The target is the transcription factor Pcc1 from Syntrophoarchaeum, possibly one domain of it: MKLKIKLTLAERFGRAVSSLEPDNTPNIITSSSEGGITVKFTFDRIASAIASLDDYLSNLRIATEIEELGEE

The starting binder is an antibody Fv: VH: EVQLVESGGGLVQPGGSLRLSCAASGFTLRYSDLHWVRQAPGQGLEWVAYISTLLEIISYADSVKGRFTISADTSKNTAYLQMNSLRAEDTAVYYCARQQFKKEGGQYVSFVDYWGQGTLVTVSS VL: DIQMTQSPSSLSASVGDRVTITCRASQSYVKKLAWYQQKPGKAPKLLIYSATTLQSGVPSRFSGSRSGTDFTLTISSLQPEDFATYYCQQFSFLSASLTFGQGTKVEIK

Computed backbone of the complex, before any changes:
Amino acid sequence: MKLKIKLTLAERFGRAVSSLEPDNTPNIITSSSEGGITVKFTFDRIASAIASLDDYLSNLRIATEIEELGEE
Amino acid sequence: EVQLVESGGGLVQPGGSLRLSCAASGFTLRYSDLHWVRQAPGQGLEWVAYISTLLEIISYADSVKGRFTISADTSKNTAYLQMNSLRAEDTAVYYCARQQFKKEGGQYVSFVDYWGQGTLVTVSS
Amino acid sequence: DIQMTQSPSSLSASVGDRVTITCRASQSYVKKLAWYQQKPGKAPKLLIYSATTLQSGVPSRFSGSRSGTDFTLTISSLQPEDFATYYCQQFSFLSASLTFGQGTKVEIK
Repeated sequence: MKLKIKLTLAERFGRAVSSLEPDNTPNIITSSSEGGITVKFTFDRIASAIASLDDYLSNLRIATEIEELGEE
Repeated sequence: EVQLVESGGGLVQPGGSLRLSCAASGFTLRYSDLHWVRQAPGQGLEWVAYISTLLEIISYADSVKGRFTISADTSKNTAYLQMNSLRAEDTAVYYCARQQFKKEGGQYVSFVDYWGQGTLVTVSS
Repeated sequence: DIQMTQSPSSLSASVGDRVTITCRASQSYVKKLAWYQQKPGKAPKLLIYSATTLQSGVPSRFSGSRSGTDFTLTISSLQPEDFATYYCQQFSFLSASLTFGQGTKVEIK
């Protein structure tokens, strides 16, 4: 019944992922580990999972740009 | 002013190669994602390839995988499409198009907002 | 894969007519859709993004709406410069790709 999805991201995305954490709904859990960042999603339905992943990746794209411009 | 200028199109025989360029001005290619989209004579729009230099993502339409390579040189603010093993069905006007991502209000949005003028590729004996 | 089915493929209309074009998404999770106008020999021009948001500089006679998997472009009062081909389009990060509808040609009656 529950669909669980794990994204594994390179370490360079750490600040962008952290900047999104205040906006994450309770079904999105981030963690750091050696070699990368893990984002775990829990959904009841596959259509909700696909929509949420697409939104998350879109938000990550914008957050990554903001973090990179801040480092310049 | 935002501009995209495609170049490198021309007449080529089947099995040949061409390299298309997309020179960007008025914005920094590093922070914009880019597509190649083609349109055969009298036909609709067909997506070809995508690159995000920021996320290091590249993707291709099934019809061109293994034959076409998209790349970008952010120091020259230019993207490229290397086309090998060309076929007659690759005959089209090739556009490069900018995809933007931004936050409007409390929402993240994306759209393809600027297109170049296109460059014609003709594959014919 | 996501498919976008436009209807009609062509239509004839007079200046002043209300014109409606529909794009149906094959998947219910498609919610953000763009509309483009293309005139012969020209690149496409963005009209609407996120299904309902009018791009800057686009006349207010253009509007977009969504009902379930059906997306609609409406021209409330057709003008001479609106005779063109219209495309719907969506982007997905999961496939990292664009999908276009087949196009709708709007012709003068």

The site is largely helical. It runs from a hydrophobic patch (target Ile50, Leu53, Leu57) beside acidic Asp54 and Asp55, past Arg61 and Ile62, to an acidic end (Glu65, Glu68, Glu72), with Arg12 and Phe13 alongside. Residues are numbered sequentially along each chain, not by an antibody scheme. However plausible, all structures and binding effects here are computed rather than measured. Each design is made from, and compared with, the best so far, called the working design.

## Design 1

Heavy-chain D33T and Y108F decrease predicted affinity and are discarded. Originally, heavy-chain Asp33 forms a salt bridge with target Arg61, and Tyr108 rests against target Asn59 and Ile62. The variant cannot be placed reliably. Losing the charge pair is a likely cause, but the missing tyrosine hydroxyl may also matter.

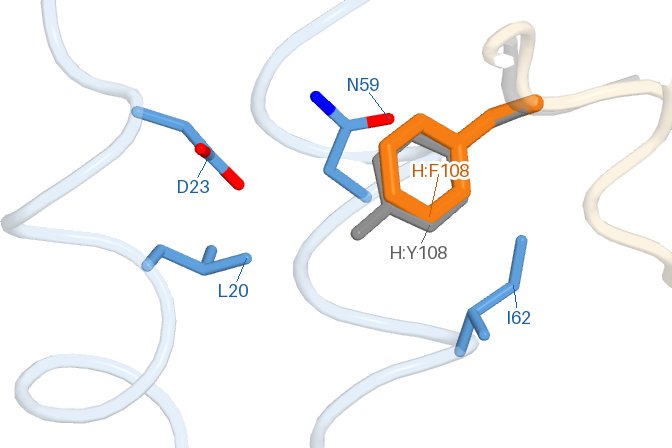
Heavy-chain Y108F is overlaid on the earlier pose near target Asn59 and Ile62, with the old side chain gray, the new one orange and target residues blue. The close-ups each come from a single predicted structure, whose polar contacts are dashed; the description keeps to bonds found in a majority of the models.

## Design 2

With heavy-chain L54E and light-chain S92N, the design is far inferior by the score. Heavy-chain Leu54 lies against target Arg61, Thr64, Glu65 and Glu68, while light-chain Ser92 only grazes target Asp54. No dependable pose emerges for the variant, whose new carboxylate may be repelled by the target glutamates. Neither mutation is kept.

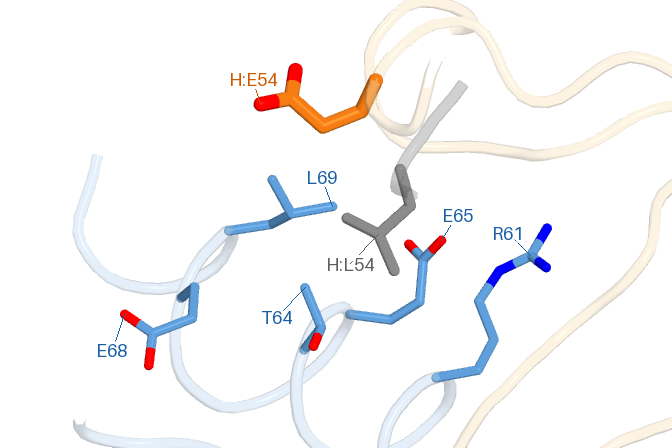
Heavy-chain L54E is shown with target Arg61, Thr64, Glu65, Glu68 and Leu69.

## Design 3

Light-chain F93L increases predicted affinity and enters the working design. Leucine keeps the backbone hydrogen bond to target Asp54 and the contact with Leu57, but gives up Ser58 and Arg61. Neighbouring light-chain Leu94 gains a backbone hydrogen bond to target Asp54 and packing against Asp54 and Leu57. The smaller side chain may let this loop sit closer to the helix.

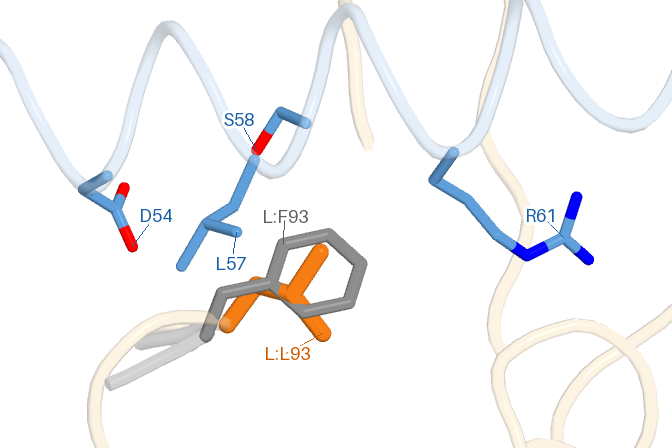
Light-chain F93L is shown with target Asp54, Leu57, Ser58 and Arg61.

## Design 4

Heavy-chain L55F with light-chain S92D sharply decreases predicted affinity, and both are dropped. The phenylalanine adds target Leu60 to existing contacts with Phe13 and Arg61. The aspartate loses the hydrogen bond that light-chain Ser92 now makes to target Asp54, and light-chain Leu94 also releases that residue. Repulsion between the aspartates is plausible, although the larger ring may contribute.

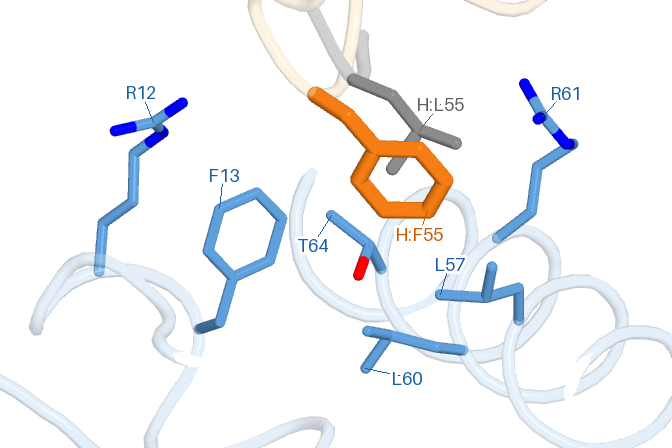
Heavy-chain L55F appears among target Arg12, Phe13, Leu60 and Arg61.

## Design 5

Heavy-chain E56S and Q107E leave the score about level and are not adopted. Ser56 replaces a salt bridge to target Arg12 with a hydrogen bond, which may partly compensate. Heavy-chain position 107 makes no lasting target contact with either side chain.

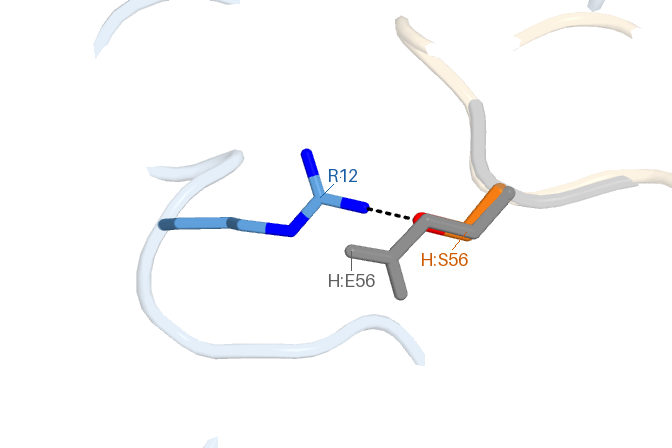
Heavy-chain E56S is shown beside target Arg12.

## Design 6

The design carrying heavy-chain Q99H and K103R is superior by the score and becomes the working design. Before and after, position 99 has no stable target contact and position 103 only brushes target Ile62. Heavy-chain Tyr31 gains a hydrogen bond to target Glu68, while heavy-chain Leu54 loses contact with it. These small shifts do not clearly explain the gain.

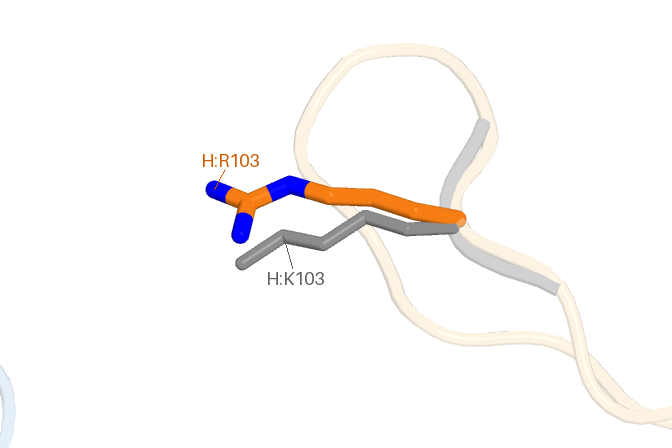
Heavy-chain K103R is shown with no target residue near enough to draw.

## Design 7

After heavy-chain Y31R and L54I, predicted affinity is essentially unchanged, so the working design stands. Arg31 trades the tyrosine's contacts with target Glu65 and Glu68 for a salt bridge to Glu72, keeping the backbone hydrogen bond to Arg61. Heavy-chain Ile54 preserves leucine's packing and adds a backbone hydrogen bond to target Arg12. Gains and losses may cancel.

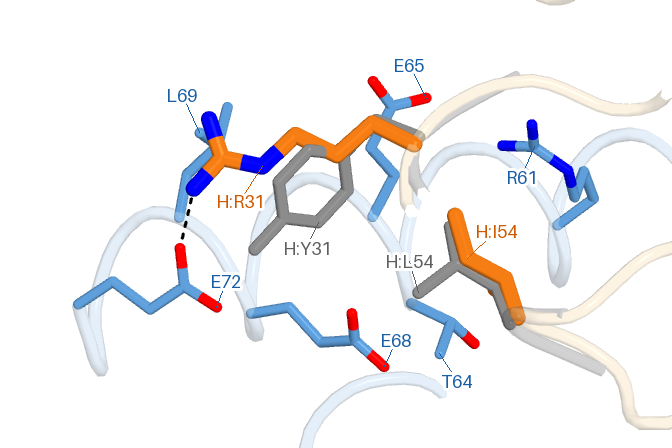
Heavy-chain L54I and Y31R are shown with target Arg61, Thr64, Glu65, Glu68, Leu69 and Glu72.

## Design 8

Combining heavy-chain E56G with light-chain L93Y gives a design far inferior by the score, which is set aside. Glycine removes the salt bridge to target Arg12. Tyrosine reaches target Ser58 and Arg61, as the original phenylalanine does, but heavy-chain Phe101 loses target Ser58 and light-chain Ser92 loses its hydrogen bond to target Asp54. Crowding by the ring would fit Design 3, though it is not isolated here.

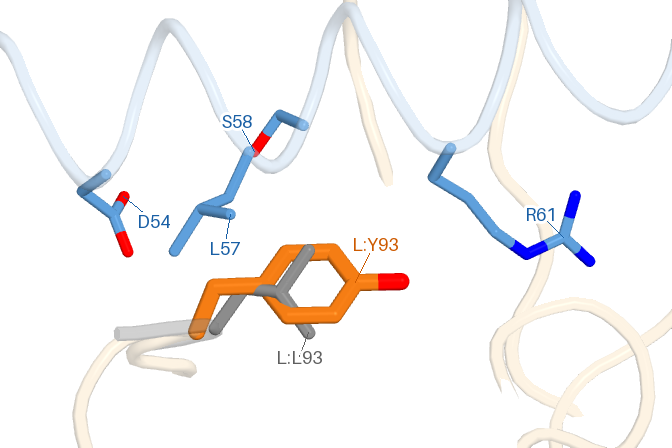
Light-chain L93Y appears with target Asp54, Leu57, Ser58 and Arg61.

## Design 9

Heavy-chain K102G and light-chain S95Y increase predicted affinity, and both are carried forward. Unlike serine, the tyrosine packs against target Ile50, and light-chain Tyr29 regains a starting contact with target Ala51. Heavy-chain position 102 stays at the fringe of target Ile62. Fuller cover of the hydrophobic patch may help, as may the backbone freedom of glycine.

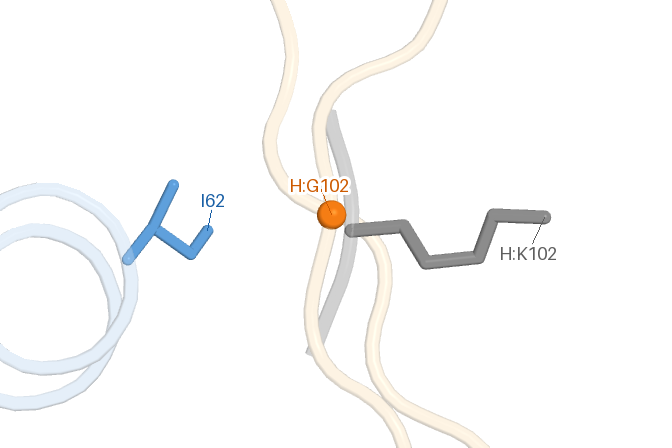
Heavy-chain K102G is shown near target Ile62.

## Design 10

With heavy-chain R30S and L55W, predicted affinity decreases, and neither is retained. Tryptophan adds contacts with target Leu57, Leu60 and Thr64, including a hydrogen bond to the last. However, two salt bridges disappear: heavy-chain Arg30 to target Glu68, and heavy-chain Glu56 to target Arg12. The extra packing apparently fails to offset these losses or the cost of fitting a bulky ring.

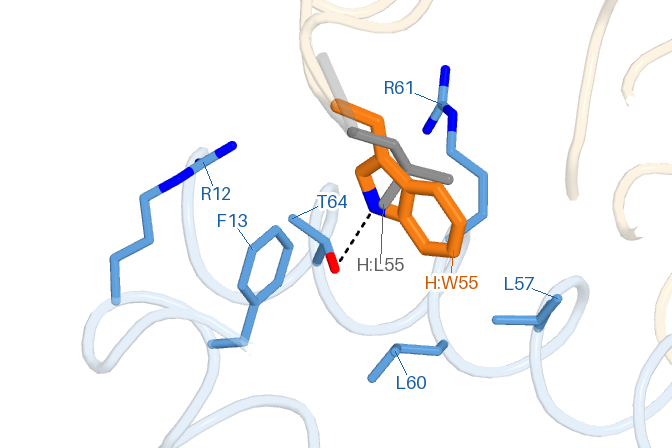
Heavy-chain L55W is shown among target Arg12, Phe13, Leu57, Leu60, Arg61 and Thr64.

## Design 11

Heavy-chain D33Y plus light-chain L94I is far inferior by the score and is rejected. No trustworthy pose is obtained. Tyrosine removes the charge that pairs with target Arg61, while isoleucine, branching nearer the backbone, may not reproduce leucine's fit against target Ile50, Leu53, Asp54 and Leu57. Either could be responsible.

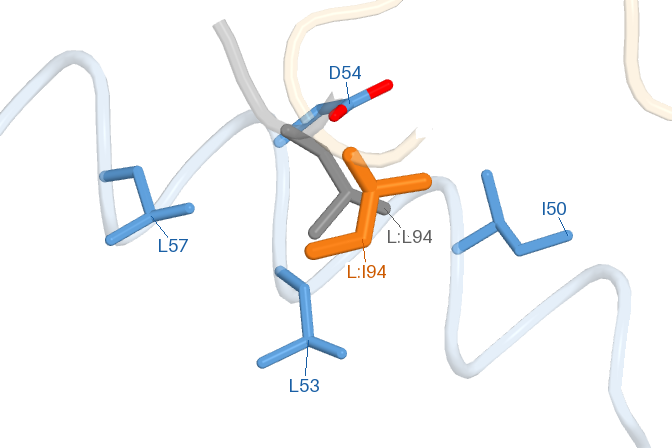
Light-chain L94I is shown with target Ile50, Leu53, Asp54 and Leu57.

## Design 12

Heavy-chain Y31G and E56G leave predicted affinity about the same and are not kept. The tyrosine's contacts with the target's acidic end vanish, as does the salt bridge to target Arg12. The backbone hydrogen bond to target Arg61 survives, and heavy-chain Arg30 and Leu54 pick up target Leu69. Both removed side chains thus seem dispensable, which points toward L93Y as the main liability in Design 8.

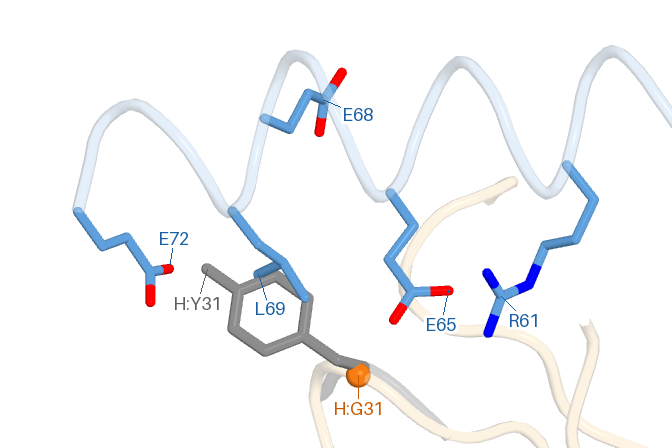
Heavy-chain Y31G appears with target Arg61, Glu65, Glu68, Leu69 and Glu72.

## Design 13

Heavy-chain L54M with light-chain S92N is comparable by the score, and the working design stays. Methionine covers the same target residues as leucine, plus Glu68, but lacks the backbone hydrogen bond that leucine now makes to target Arg12. Asparagine touches target Asp54 without hydrogen bonding. Light-chain Leu94 loses hold of that residue, while light-chain Lys31 gains a salt bridge to target Asp55. Tolerance of S92N here suggests that L54E drives the loss in Design 2.

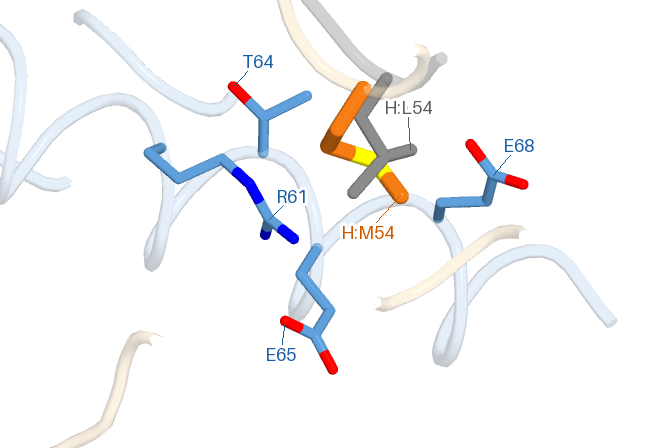
Heavy-chain L54M is shown with target Arg61, Thr64, Glu65 and Glu68.

## Design 14

Heavy-chain Y31T and F101H bring a decrease in predicted affinity and are discarded. Threonine loses target Leu69 and Glu72, and histidine keeps target Arg61 but loses Ser58 and Ile62. Heavy-chain Tyr108 also lets go of target Asp55. Since heavy-chain position 31 tolerates arginine and glycine, the smaller, more polar ring at 101 is the likelier cause.

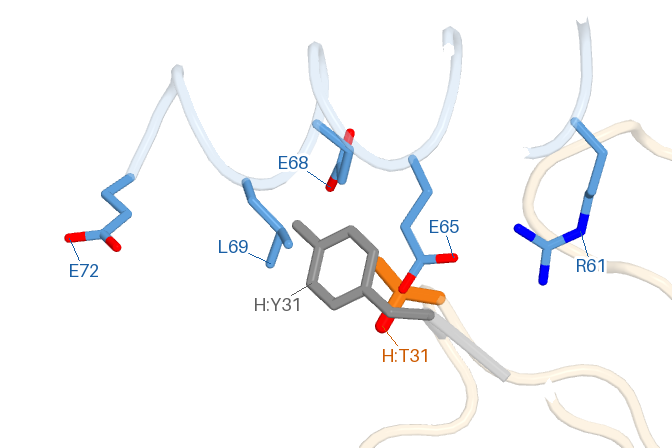
Heavy-chain Y31T is shown with target Arg61, Glu65, Glu68, Leu69 and Glu72.

## Design 15

Light-chain L94K alone greatly decreases predicted affinity and is not adopted. Leucine sits against target Ile50, Leu53 and Leu57, with a backbone hydrogen bond to Asp54. The variant's placement is uncertain, but burying a charge in this hydrophobic patch is probably costly, even with an aspartate nearby.

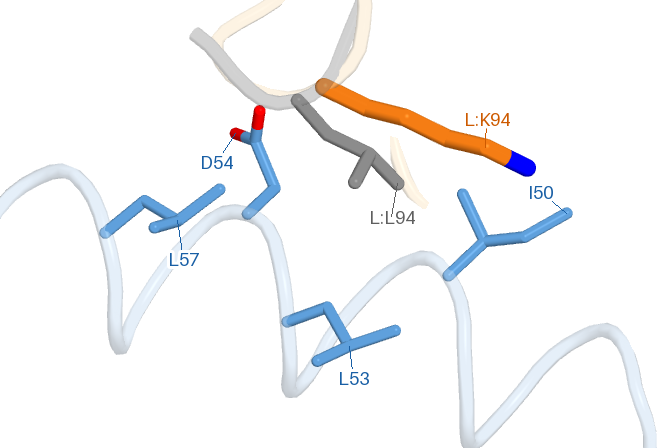
Light-chain L94K is overlaid on the earlier pose beside target Ile50, Leu53, Asp54 and Leu57.

## Final design and target preferences

Design 9 is the best overall, combining heavy-chain Q99H, K102G and K103R with light-chain F93L and S95Y: VH: EVQLVESGGGLVQPGGSLRLSCAASGFTLRYSDLHWVRQAPGQGLEWVAYISTLLEIISYADSVKGRFTISADTSKNTAYLQMNSLRAEDTAVYYCARHQFGREGGQYVSFVDYWGQGTLVTVSS VL: DIQMTQSPSSLSASVGDRVTITCRASQSYVKKLAWYQQKPGKAPKLLIYSATTLQSGVPSRFSGSRSGTDFTLTISSLQPEDFATYYCQQFSLLYASLTFGQGTKVEIK

It is far superior to the start by the score, and its interface is modelled with confidence. In this model, heavy-chain Arg103 also hydrogen-bonds to target Asn59 and lies against Ile62.

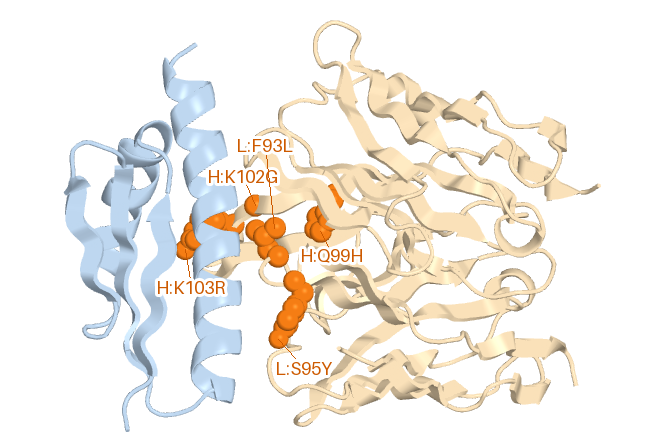
The final complex shows the target in pale blue and the binder in pale orange, with side chains that differ from the start as orange spheres.

At the target's hydrophobic patch, the predictions favor light-chain leucines at 93 and 94, probably helped by Tyr95, and a neutral polar residue at 92 facing target Asp54. Around target Arg61 and Ile62, they appear to favor heavy-chain Asp33 for its charge, Phe101 for its nonpolar ring, Leu55, and leucine, isoleucine or methionine at 54. Heavy-chain Arg30, paired with target Glu68, and heavy-chain Tyr108, bonded to target Asp55, are reasonable to keep, whereas heavy-chain positions 31 and 56 are permissive.

The predictions most directly disfavor lysine at light-chain 94 and phenylalanine in place of leucine at 93. Paired mutations further suggest avoiding tyrosine at light-chain 93, acids at heavy-chain 54 or light-chain 92, large rings at heavy-chain 55, and loss of heavy-chain Asp33. Close fit and compatible charge appear to matter more than added contact alone.